Student: The target is bacterial 2-hydroxychromene-2-carboxylate isomerase.

Target sequence: MTVTVDYLYDFGSPNSYFCHKVIPDIEARTGVSINYIPCLLGGIFNATGNMAPAFAFGKVKGKMEYERLEIARFVKRHNLTEYQLNTHFPVNTLLMMRAAVAAQQLGVHEQYMDAGWAAMWEKSLKMDDPQVFVQVMDDAGLDGAQLLELAQAPEVKEGLKANTTAAVERGAFGMPCFFVGDEMYFGKERLTQVEEEIVAQLTVAG

Starting minibinder: SKMEKVRKIIRRFMEDMSPEDREKIEKIMDENPGDIPELFEKIAQFLKEDDDEKFSFFANLIYFVFFFLP

This is the structural model for those sequences.
Amino acid sequence: MTVTVDYLYDFGSPNSYFCHKVIPDIEARTGVSINYIPCLLGGIFNATGNMAPAFAFGKVKGKMEYERLEIARFVKRHNLTEYQLNTHFPVNTLLMMRAAVAAQQLGVHEQYMDAGWAAMWEKSLKMDDPQVFVQVMDDAGLDGAQLLELAQAPEVKEGLKANTTAAVERGAFGMPCFFVGDEMYFGKERLTQVEEEIVAQLTVAG
Amino acid sequence: SKMEKVRKIIRRFMEDMSPEDREKIEKIMDENPGDIPELFEKIAQFLKEDDDEKFSFFANLIYFVFFFLP
């Protein structure tokens, strides 16, 4: 009996980058491979109306300061010393997310994700520029021109939309988001609970 | 200031937009000189009527500003 773990990500989310850096340790400890599912964060926001709570946070005295404190604590706790803000922000990650679906089709998704996350939140690169995208992927040993071309294919665009629609149907309203079987977990602060749930389901299966 | 950083980010966001759309967003920025959440809400409403892909991109921008700008 297997335990399935789904993880929804968008390269435009620094919180998803933080989880990407941490979840390999969870995979190693549990022996469970996590399914990394490219989704559009903005598409999830649009479909669920989550934008209104984000606006409200900006009006609550102390709330934004606390959220930034929690991010600093996570970065320190996990020694994420390579993390930096992207100086080209705002970067439109639609190309990157479509190319993630293409990378899945080509069997290179893991290598693609590692290169894309480093480019966005460690190397501070302008990944919505196609020339930068291709160079980054070529430097990582991938075919950047092929990824760029496939990202424009209708079936890739529809695949990303389908992933996003399916995520909302399962109850996702933001990122990072995990499903351990049917158990949903939202937020990087839930990673300990995600691992506990994986272990619990492995125990029942065993 | 934080508003100056936010205005710079919004101007980078709209670089690829039509002159007409840029003018409308500049007007919204002029009308909301000190209230970042209100500014974002009004721009988001404008974009939602016009372009789902631009709306989604702007939603990611809001999330970044909320979580990561001091």

Tutor: None of these binders has been made or tested; structures and binding effects alike are predictions.

Student: Binder Phe55 touches target Asn46, and binder Phe64 touches target Pro14, Leu85, Phe89 and Trp121. Does Phe55Tyr+Phe64Tyr reduce binding?

Tutor: No, predicted binding holds, and the starting design remains the baseline. Tyr55 adds target Met51 while Tyr64 loses target Pro14, perhaps an even trade.

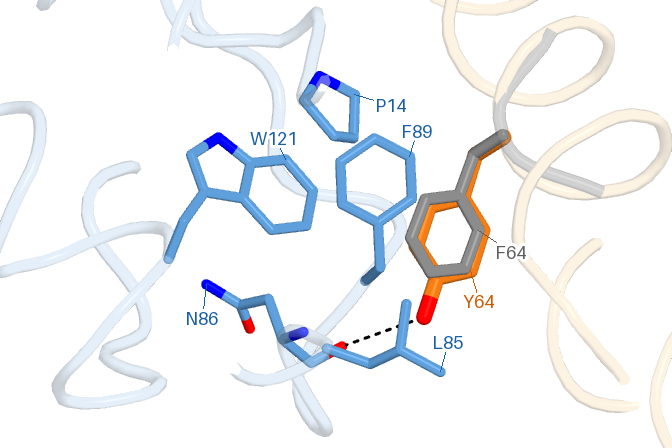
Phe64Tyr, with the old side chain gray and the new orange, near target Pro14, Leu85, Phe89 and Trp121 in blue. Dashes in these pictures mark polar contacts in a single prediction; the text goes by what most predictions agree on, which may be fewer bonds.

Student: Binder Phe40 meets target Phe55, and binder Phe57 lies against target Pro90, Val91 and Asn92. Might Phe40Tyr+Phe57Ile make a weaker binder?

Tutor: Yes, a weaker one is predicted, so neither stays. Tyr40 adds target Met51, but Ile57 exchanges target Pro90 and Val91 for Leu94. A flat ring may cover that loop better.

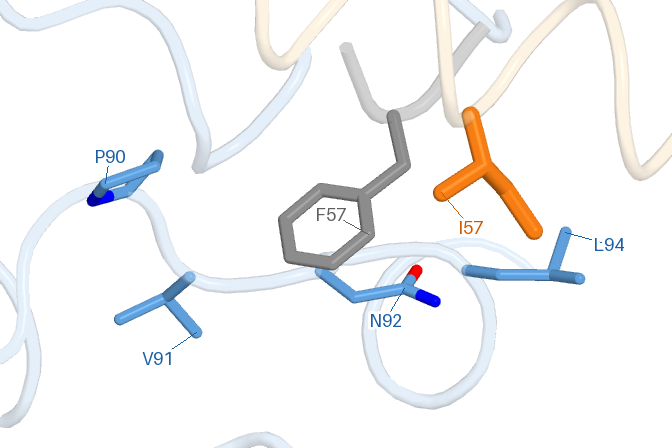
Phe57Ile beside target Pro90, Val91, Asn92 and Leu94.

Student: Binder Pro37 touches target Gly58 and Lys59, and binder Phe55 touches target Asn46. Before I order Pro37Ile+Phe55Met, does it hurt binding?

Tutor: No, it is predicted to help, and becomes the baseline. Ile37 meets target Phe55 and Lys59, while flexible Met55 reaches target Gly42, Asn46 and Met51. Either could improve nonpolar packing.

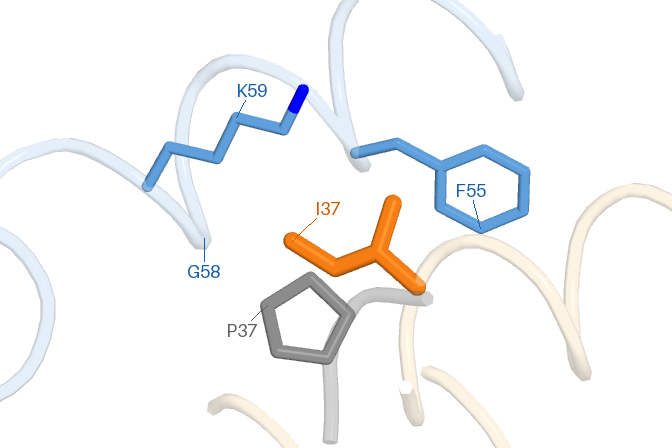
Pro37Ile beside target Phe55, Gly58 and Lys59.

Student: Binder Arg12 hydrogen-bonds to target His88's backbone; binder Met55 touches target Gly42, Asn46 and Met51; binder Ser56 and Tyr63 touch target Leu40 and Pro14, respectively. Does Arg12Lys+Met55His+Ser56Asn+Tyr63Ala reduce binding?

Tutor: Yes, predicted binding falls, so the baseline stands. Asn56 gains hydrogen bonds, but Lys12 only grazes the target, His55 keeps just target Asn46, and Ala63 has no stable partner. Those losses may outweigh the gain.

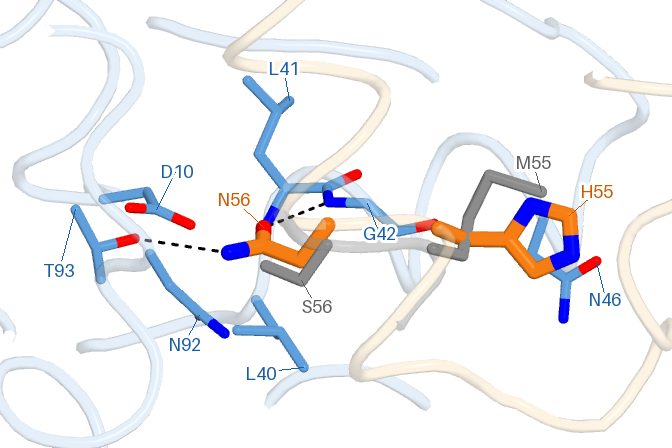
Ser56Asn and Met55His near target Leu40, Leu41, Gly42, Asn46 and Thr93.

Student: Binder Phe57 and Phe64 cover the target's Phe89-to-Asn92 stretch, while binder Asp51 and Pro70 graze target Asn46 and Arg68. I wonder whether Asp51Asn+Phe57Leu+Phe64His+Pro70Glu makes a weaker binder.

Tutor: Yes, weaker as modelled, and it is set aside. Leu57 loses target Val91 and His64 loses target Pro90, suggesting poorer coverage of that loop. Asn51 changes little, and Glu70 makes no lasting contact.

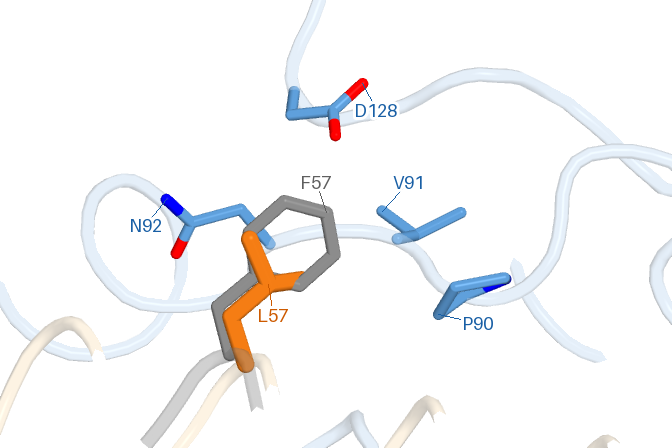
Phe57Leu beside target Pro90, Val91 and Asn92.

Student: Binder Arg12 bonds to target His88's backbone, and binder Phe58 has no stable target partner. Would Arg12Trp+Phe58Val hurt binding?

Tutor: Yes, predicted binding suffers, so the baseline stays. Trp12 meets target Lys126 and Val58 meets target Met51, which may not repay losing the arginine's bond and binder Glu53's salt bridge to target Arg98.

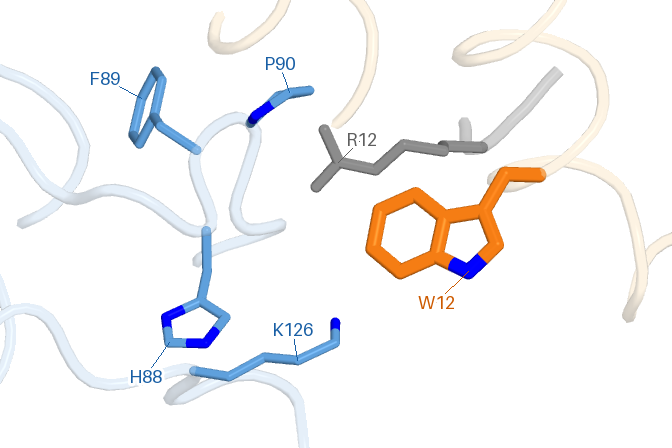
Arg12Trp near target His88, Phe89, Pro90 and Lys126.

Student: Binder Glu41 touches target Phe55; binder Asn60 touches target Phe89 and hydrogen-bonds to target Val91 and Thr93. Does Glu41Lys+Asn60Ser reduce binding?

Tutor: Yes, computed binding drops, and neither is kept. Ser60 loses those bonds, probably for lack of reach, and Lys41 brings positive charge near target Lys59. Either could be responsible.

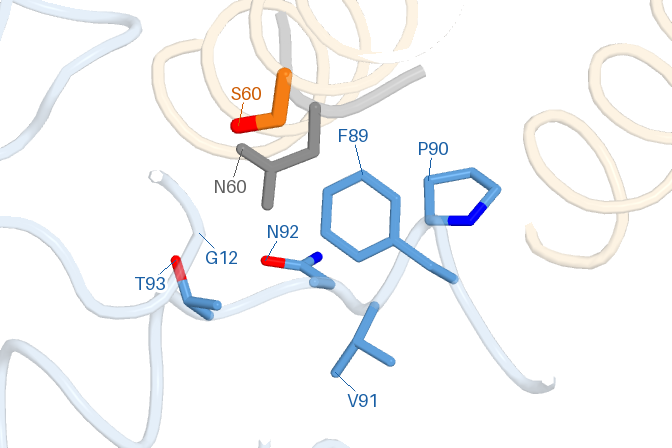
Asn60Ser near target Phe89, Val91 and Thr93.

Student: Binder Lys48 rests against target Asn46, and binder Phe57 against target Pro90, Val91 and Asn92. Might Lys48Glu+Phe57Ser be a weaker binder?

Tutor: Yes, far weaker in the prediction, leaving the baseline unchanged. Glu48 only brushes target Asn46, and Ser57 keeps just target Asn92. Losing the ring plausibly matters, though its effect is not isolated.

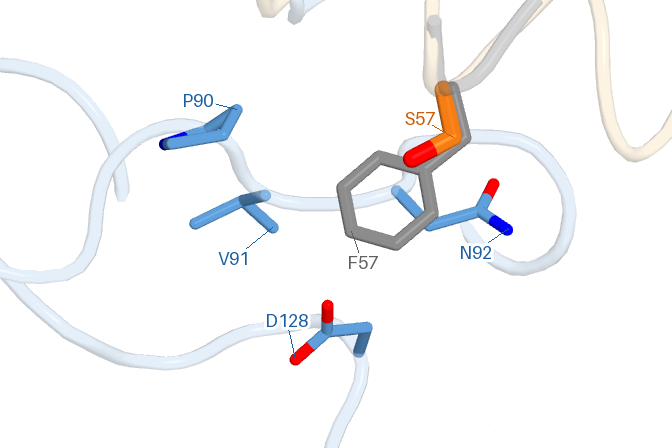
Phe57Ser beside target Pro90, Val91 and Asn92.

Student: Binder Arg12 bonds to target His88, and binder Ser56 touches target Leu40. Before Arg12Phe+Ser56Ile goes on my order sheet, does it hurt binding?

Tutor: Yes, predicted binding suffers greatly, and it is dropped. The binder cannot be placed reliably, so there are no contacts to explain why.

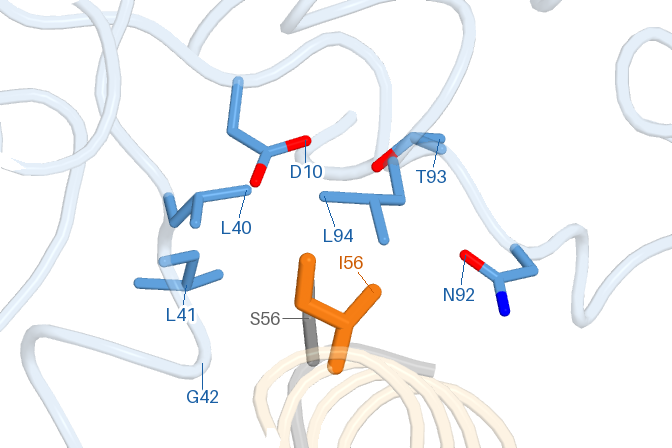
Ser56Ile with target Leu40, Leu41, Gly42 and Thr93.

Student: Binder Ser56 and Ala59 touch target Leu40 and Phe45, respectively. Binder Phe67 meets target Met64, Glu67 and Arg68, and binder Phe68 meets target Pro14, Ile71 and Leu85. Does Ser56Asn+Ala59Leu+Phe67Leu+Phe68Ile reduce binding?

Tutor: No, it increases predicted binding and becomes the baseline. The binder shifts: Asn56 hydrogen-bonds to target Asn46, Leu59 covers target Phe45, Asn46 and Met51, Leu67 takes over target Pro14 and Ile71, and Ile68 meets target Phe89. Redistributing bulk may seat this helix better, but no single substitution can take credit.

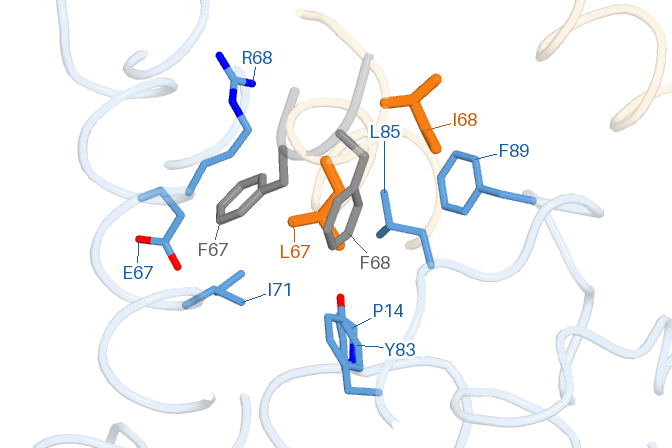
Phe67Leu and Phe68Ile near target Pro14, Ile71, Leu85 and Phe89.

Student: Binder Asn60 now bonds to target Gly42's backbone, and binder Tyr63 touches target Phe45 and Pro53. Binder Phe66 meets target Phe57, Met64 and Arg68; binder Leu67 meets target Pro14 and Ile71. Is Asn60Pro+Tyr63Glu+Phe66Leu+Leu67Arg a weaker binder?

Tutor: Yes, it is predicted weaker and is not kept. Glu63 bonds to target Ala54, Leu66 touches target Ala54 and Phe55, and Arg67 forms a salt bridge with target Glu67. However, Pro60 loses the hydrogen bond and may distort its helix.

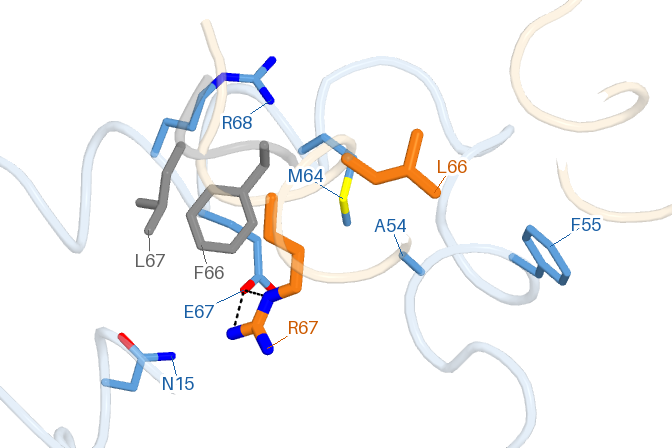
Leu67Arg and Phe66Leu near target Ala54, Phe55, Met64 and Glu67, with the old binder overlaid on the new pose.

Student: Binder Ile9 touches target Phe89 and Pro90; binder Asn56 touches target Gly42 and bonds to target Asn46. Would Ile9Trp+Asn56His hurt binding?

Tutor: Yes, binding is expected to suffer, so the baseline holds. Trp9 finds no additional partners, while His56 only skims the surface. The lost hydrogen bond is a plausible cause.

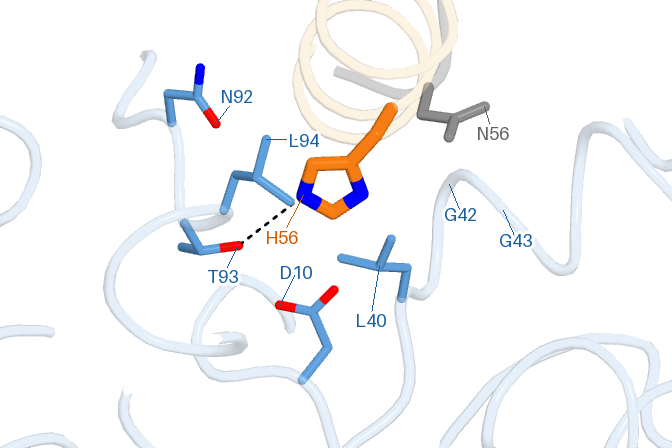
Asn56His near target Leu40, Gly42 and Gly43.

Student: Binder Phe57 still covers target Pro90, Val91 and Asn92, and binder Tyr63 meets target Phe45 and Pro53. Does Phe57Tyr+Tyr63Ser reduce binding?

Tutor: No, predicted binding rises, making this the baseline. Both positions keep their partners, Tyr57 adds a hydrogen bond to target Pro90's backbone, and binder Asn60 switches its bond to target Asp10. A ring with a hydroxyl seems to suit the loop, although Ser63 may contribute.

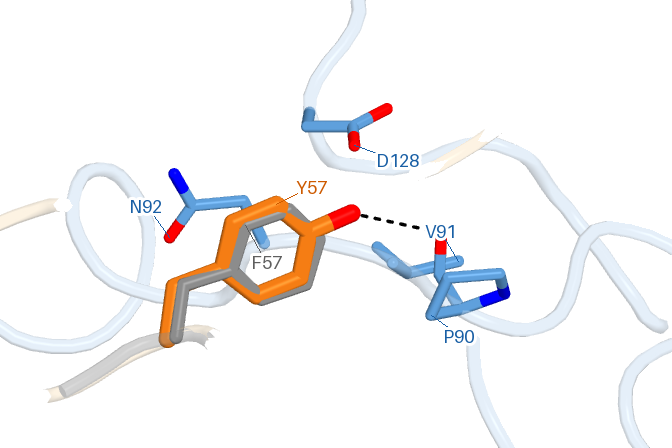
Phe57Tyr beside target Pro90, Val91 and Asn92.

Student: Binder Leu69's backbone bonds to target Arg68, and binder Pro70 brushes target Met64 and Arg68. Might Leu69Gly+Pro70Phe make a weaker binder?

Tutor: Yes, much weaker as computed, so both are discarded. The new residues only graze the target, and binder positions 56, 60 and 69 lose hydrogen bonds. Adding glycine and removing proline may loosen the tail.

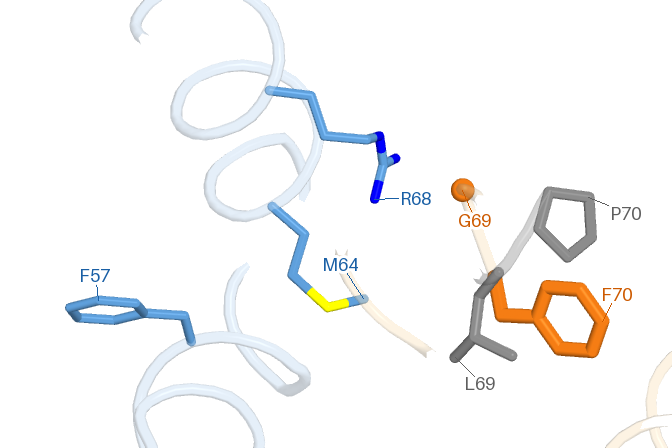
Leu69Gly and Pro70Phe near target Phe57, Met64 and Arg68.

Student: Binder Ile9 touches target Phe89 and Pro90; binder Ile37, target Ala54, Phe55 and Gly58; binder Leu59, target Phe45 and Asn46. Binder Glu15 has no stable target partner. Before I order Ile9Val+Glu15Gln+Ile37Met+Leu59Ala, does it hurt binding?

Tutor: Yes, predicted binding suffers badly, and the baseline remains. Val9 loses target Phe89, Ala59 loses target Asn46, Met37 trades target Ala54 and Gly58 for Lys59, and Gln15 brushes target Lys126. The smaller side chains probably leave packing gaps.

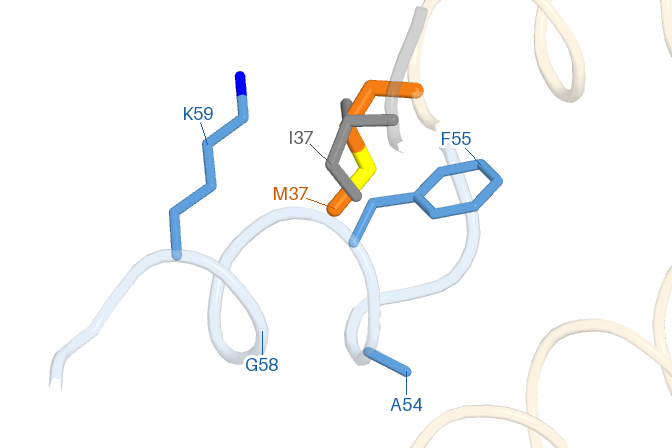
Ile37Met beside target Ala54, Phe55, Gly58 and Lys59.

Student: Which design is best overall?

Tutor: The one carrying Pro37Ile+Phe55Met+Ser56Asn+Phe57Tyr+Ala59Leu+Tyr63Ser+Phe67Leu+Phe68Ile. It is predicted to bind far better than the start, with a confidently modelled interface.

Final sequence: SKMEKVRKIIRRFMEDMSPEDREKIEKIMDENPGDIIELFEKIAQFLKEDDDEKMNYFLNLISFVFLILP

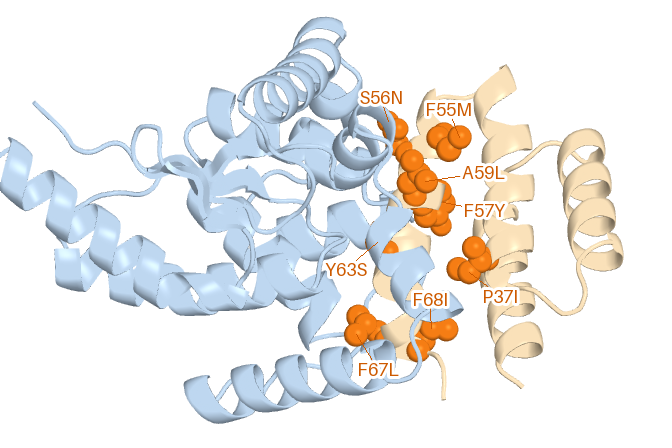
The final complex, with the target pale blue, the binder pale orange and side chains that differ from the start as orange spheres.

Student: What does this target want from a binder?

Tutor: The predictions favor an interface carried mainly by the binder's fourth helix. Its position 57 suits an aromatic ring, particularly tyrosine, against target Pro90 to Asn92. Binder Asn56 and Asn60 supply hydrogen bonds to target Asn46 and Asp10, and binder Glu53 pairs with target Arg98. Binder Leu59, Phe64, Phe66, Leu67 and Ile68 provide nonpolar packing, while position 63 can be as small as serine. From other helices, binder Ile9 and Arg12 hold the loop around target Phe89, and binder Ile37 covers target Phe55.

Because the substitutions come in groups, individual lessons are inferences. Still, the predictions disfavor removing the binder's ring at 57, replacing Arg12 or Asn60, putting isoleucine or histidine at 56, shrinking 9 and 59 together, or replacing the Leu69 and Pro70 tail.